Scientist: How does a minibinder grip a surface where greasy side chains lie among acids, bases and polar groups? That is the problem posed by this site on a hydrolase from the Terrabacteria group.

The target sequence is: MKNKVVVFDLDGTLLDSHNAIIGGTQTLECLSSLHELGCTLAVCTGRLDHDIIKVDERYHLHMTHRISQNGAVINRDDHYQATLLDKQDALQIYKDIKTKDIRIELNTVSNRYWKTDRDPDFPKEFYDSHIIKDDFEEIILCQPTVLFLLIGDTKQLDEIETYVNSTYQNTKAIKTSQTSLEILHQSASKGHAIEILYPHYEIYAIGDAPNDFCMFPIAKEGYLVSDIDCQYKCHRKTSILEALQDIITKVQG

The starting binder is: MINKKYSVEGLVKIFFNGPEEEKEEFFKELREELKKVGSEELEKYKEKIQKEVLKLRKKSDGKNKKEIDTVIDEFFQIIFILEEVMRKKKK

Colleague: Nothing here comes from an assay: structures and effects on binding are all model predictions. The binder's helix 3 lies against target Leu141, Cys142 and Gln143, while helix 4 runs across target Pro144, Tyr80 and Ser110 toward His50. Each candidate carries mutations in the binder and is compared with the reference, the best design so far.

Scientist: What does p.Arg31Met do, in helix 2?

Colleague: Predicted binding is improved, and this becomes the reference. Arg31 hydrogen-bonds to the backbone of target Asp78, whereas Met31 has no lasting contact. The binder shifts, and its Glu83 loses a hydrogen bond to target Ser110. These losses do not explain the gain.

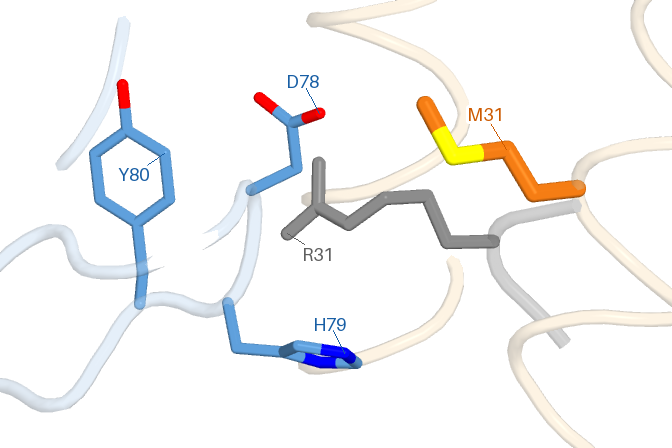
The p.Arg31Met mutation near target Asp78, His79 and Tyr80, with the old side chain gray, the new one orange and target residues blue. The close-ups each come from a single predicted structure, whose polar contacts are dashed; only those that persist from model to model count as bonds in the text.

Scientist: And p.Leu54Lys, in helix 3?

Colleague: Predicted affinity is far lower. Leu54 rests against target Leu141, but with lysine the binder cannot be placed reliably. A charge probably suits that hydrophobic contact poorly.

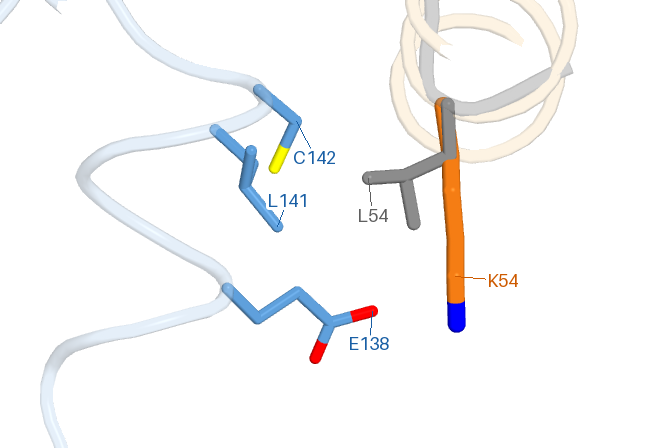
The p.Leu54Lys candidate laid onto the earlier pose, beside target Glu138, Leu141 and Cys142.

Scientist: What about p.Arg87Lys, in helix 4?

Colleague: It sharply reduces predicted binding. Arg87 both touches and hydrogen-bonds to target His50, while the lysine candidate has no dependable pose. Positive charge alone seems insufficient; arginine's broad, flat end may matter.

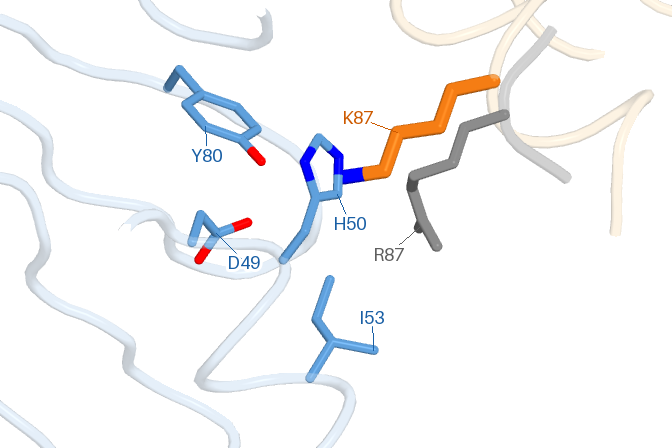
The p.Arg87Lys candidate overlaid on the earlier pose, near target Asp49, His50 and Ile53.

Scientist: How does p.Glu24Asp fare, in helix 2?

Colleague: Predicted affinity is much lower. Glu24 makes no consistent contact with the target, yet shortening it leaves the binder's placement uncertain. The contacts offer no explanation.

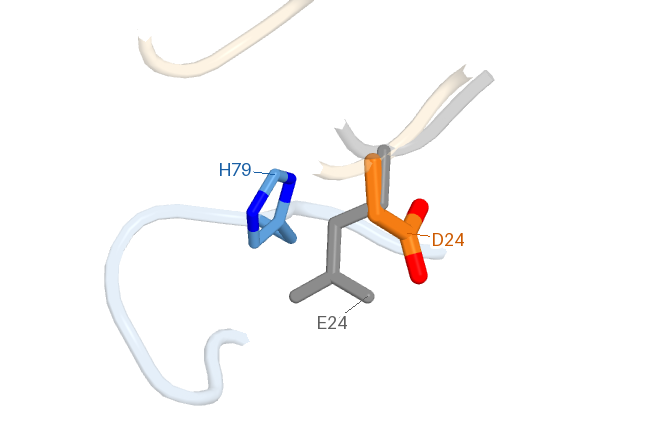
The p.Glu24Asp candidate on the earlier pose, with target His79.

Scientist: What happens with p.Gln50Phe + p.Phe80Val + p.Glu83Leu, across helices 3 and 4?

Colleague: Predicted binding is greatly reduced. In the reference, Gln50 meets target Cys142, Phe80 covers target Tyr80 and Val109, and Glu83 hydrogen-bonds to target Asn111. No convincing arrangement emerges for the candidate. Losing the ring or the hydrogen bond could be costly, but the effects cannot be separated.

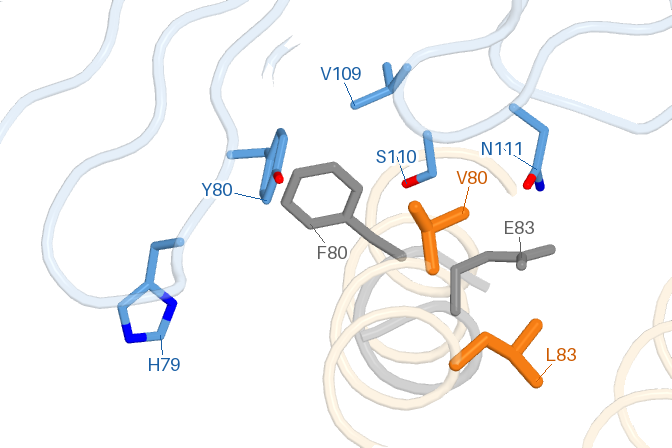
The p.Phe80Val + p.Glu83Leu mutations on the earlier pose, near target Tyr80, Val109, Ser110 and Asn111.

Scientist: And p.Glu24Asn + p.Leu54Phe + p.Arg57Leu, in helices 2 and 3?

Colleague: Together they lower predicted affinity. Binder Leu54 and Arg57 originally touch target Leu141, with Arg57 also hydrogen-bonding to its backbone. In the shifted candidate, Phe54 meets target Asp78, Leu57 meets target Tyr80, and Asn24 reaches target Cys142. Helix 3 may have lost its anchorage, though no single mutation can be blamed.

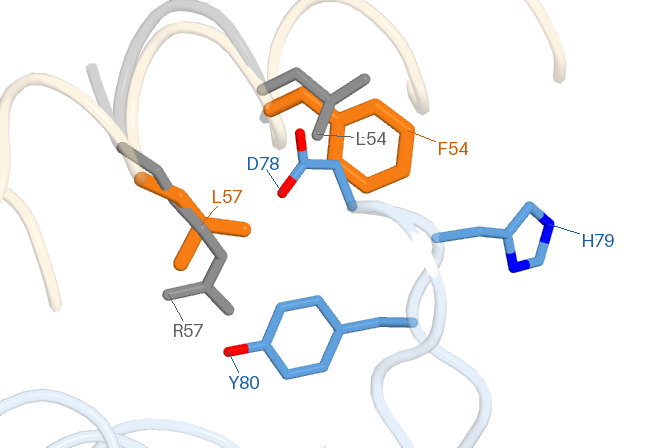
The p.Leu54Phe + p.Arg57Leu mutations near target Asp78, His79 and Tyr80, with the old binder laid onto the new pose.

Scientist: What of p.Phe76Ile + p.Gln77Arg + p.Lys88Arg, all in helix 4?

Colleague: Predicted binding is heavily reduced. Phe76 nestles against target Leu84, Cys142, Gln143 and Pro144, while Gln77 and Lys88 only graze target Tyr80 and Asp78, respectively. The candidate has no trustworthy pose. Removing the ring is a plausible cause, but either arginine could contribute.

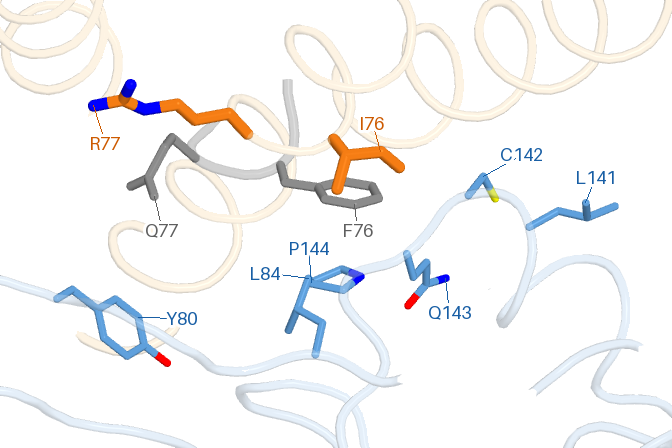
The p.Phe76Ile + p.Gln77Arg mutations, with target Tyr80, Leu84 and Leu141 through Pro144.

Scientist: What does p.Phe76Met do alone?

Colleague: It gives far lower predicted affinity. Methionine is still hydrophobic, yet the binder's position becomes uncertain. The target patch around Leu84 and Pro144 probably prefers a rigid aromatic face, which would also fit the isoleucine result.

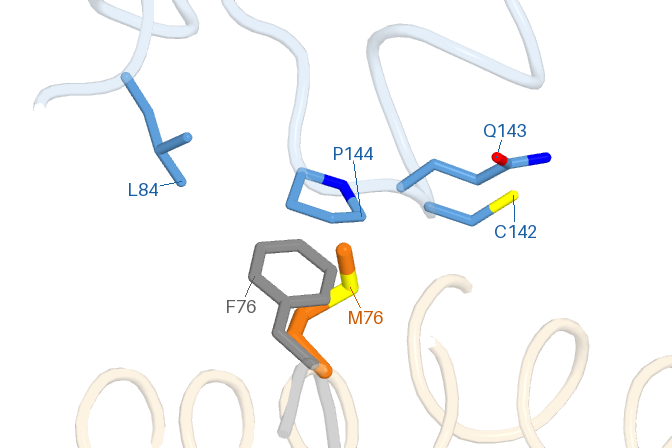
The p.Phe76Met candidate on the earlier pose, against target Leu84, Cys142, Gln143 and Pro144.

Scientist: How about p.Glu84Asp, also in helix 4?

Colleague: Predicted binding is strongly reduced. Glu84 sits near target Asp78, acid beside acid. Aspartate keeps that charge on a shorter side chain, and there is no reliable pose to show why it fares so much worse.

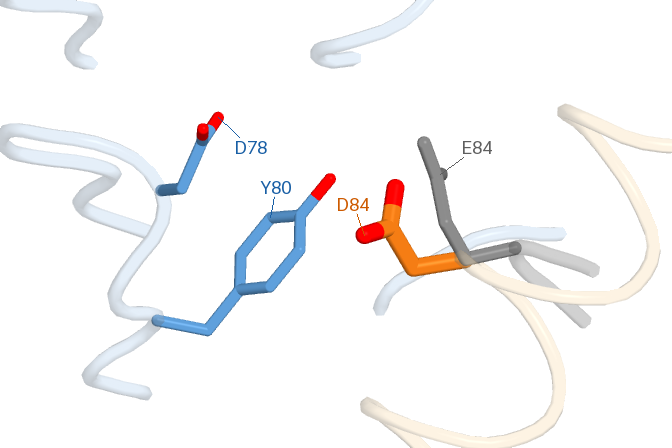
The p.Glu84Asp mutation, with target Asp78 and Tyr80.

Scientist: And p.Glu84Arg?

Colleague: Predicted affinity is far higher, so Arg84 joins Met31 in the reference. It forms a salt bridge with target Asp78, and replacing repulsion with attraction probably outweighs having target Arg66 nearby. The binder also shifts: its Gln77 settles against target Tyr80, and its Arg87 gains hydrogen bonds to target Asn111 and the Ser110 backbone.

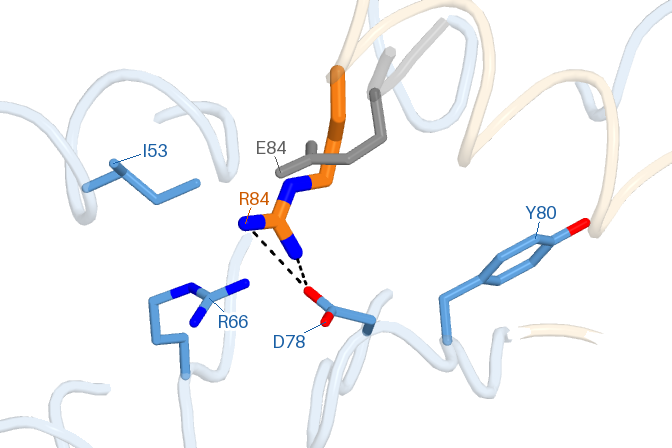
The p.Glu84Arg mutation among target Ile53, Arg66, Asp78 and Tyr80.

Scientist: What comes of p.Leu54Ile + p.Phe80Tyr + p.Arg87Phe?

Colleague: Predicted binding is improved, and all three enter the reference. Ile54 keeps touching target Cys142 but exchanges Leu141 for Glu138. Binder Tyr80 retains the ring's contacts with target Tyr80 and Val109 and adds a hydrogen bond to target Asn75. Phe87 gives up arginine's hydrogen bonds and a salt bridge to target Asp128, lying against target His50, Ile53, Lys54 and Tyr127. Binder Lys88 also gains a salt bridge with target Glu57. Any of these changes could contribute.

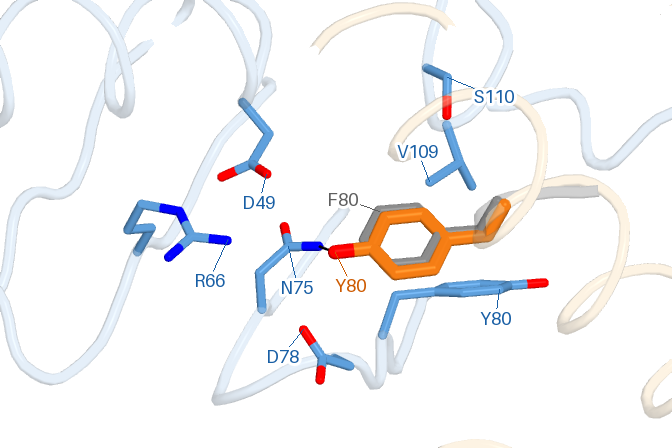
The p.Phe80Tyr mutation, with target Asn75, Asp78, Tyr80 and Val109.

Scientist: What does p.Phe87Lys do from there?

Colleague: It lowers predicted affinity. The new lysine hydrogen-bonds to target Asn111 and the Ser110 backbone but loses the ring's contacts with target Ile53 and Lys54. Binder Lys88 loses its salt bridge too. As with the earlier lysine here, a broad, flat side chain seems preferable.

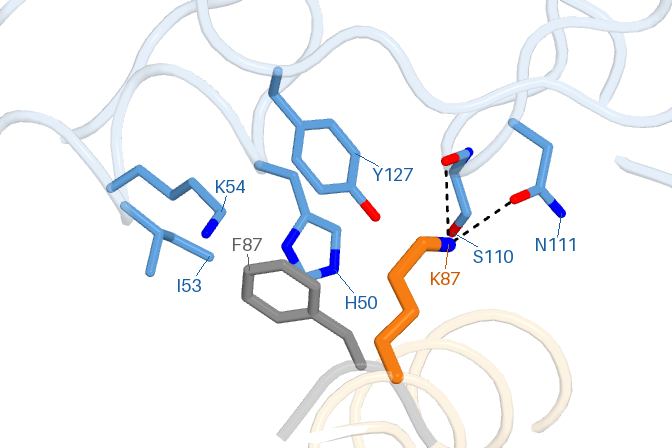
The p.Phe87Lys mutation among target His50, Ile53, Lys54, Ser110, Asn111 and Tyr127.

Scientist: And p.Glu83Ser?

Colleague: Predicted binding is steeply reduced. Glu83 touches target Ser110 and hydrogen-bonds to target Asn111, whereas serine holds no stable contact and the binder moves. Serine is probably too short to reach that loop.

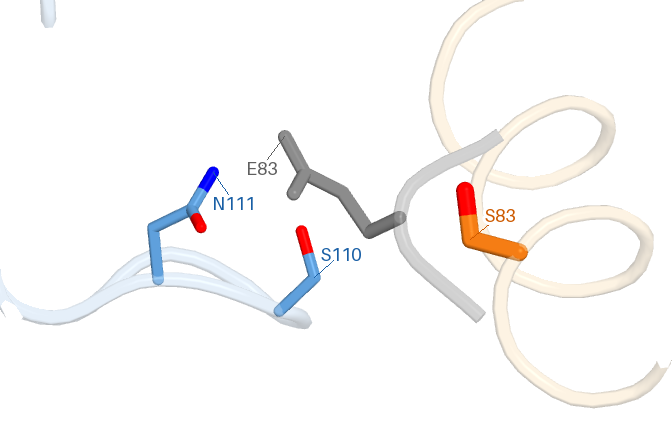
The p.Glu83Ser mutation beside target Ser110 and Asn111.

Scientist: What about p.Gln50Leu?

Colleague: Predicted binding is essentially unchanged, so the reference keeps Gln50. Leucine preserves contact with target Cys142 and Gln143 but drops the hydrogen bond to Gln143, suggesting that this bond is dispensable.

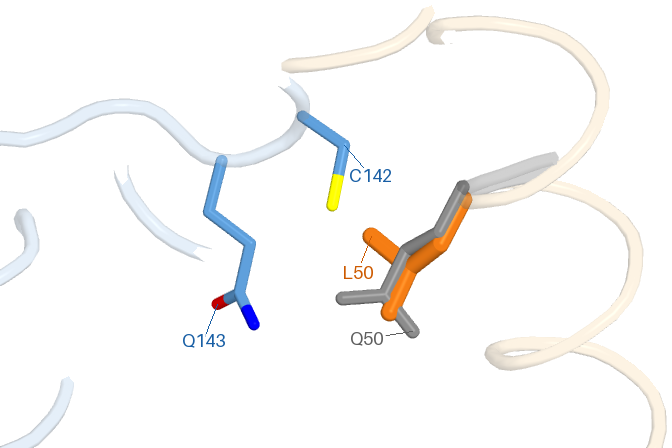
The p.Gln50Leu mutation beside target Cys142 and Gln143.

Scientist: Which design is best overall?

Colleague: The one carrying p.Arg31Met + p.Leu54Ile + p.Phe80Tyr + p.Glu84Arg + p.Arg87Phe. Its predicted affinity is far higher than the starting binder's, and its interface is modelled with confidence.

Its sequence is: MINKKYSVEGLVKIFFNGPEEEKEEFFKELMEELKKVGSEELEKYKEKIQKEVIKLRKKSDGKNKKEIDTVIDEFFQIIYILERVMFKKKK

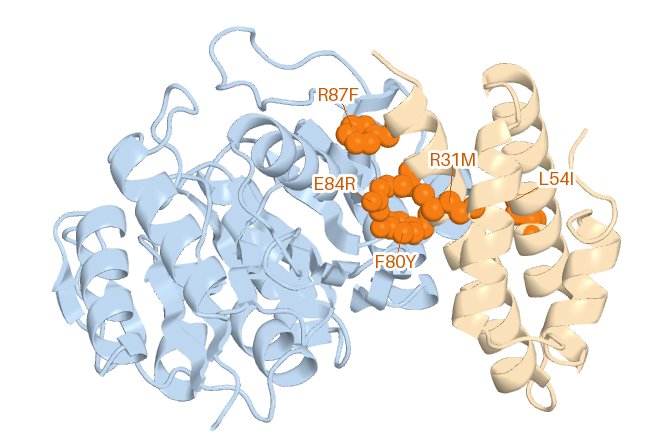
The whole final complex, with the target pale blue, the binder pale orange and side chains that differ from the start as orange spheres.

Scientist: So what does this target want from a binder?

Colleague: The predictions favor aromatic rings along binder helix 4: Phe76 against target Leu84 and Pro144, Tyr80 near target Asn75 and Val109, and Phe87 against target His50 and Ile53, although the tyrosine's contribution is never isolated. Among these rings they favor long, charged side chains, with Glu83 reaching target Asn111 and Arg84 pairing with target Asp78. On helix 3, position 54 appears to suit a branched hydrophobic residue, Arg57 holds the backbone of target Leu141, and position 50 accepts glutamine or leucine.

They disfavor an acid at binder position 84, lysine at 54 or 87, serine at 83 and removal of the ring at 76. Even conservative mutations without a direct contact deserve caution, as aspartate at 24 shows.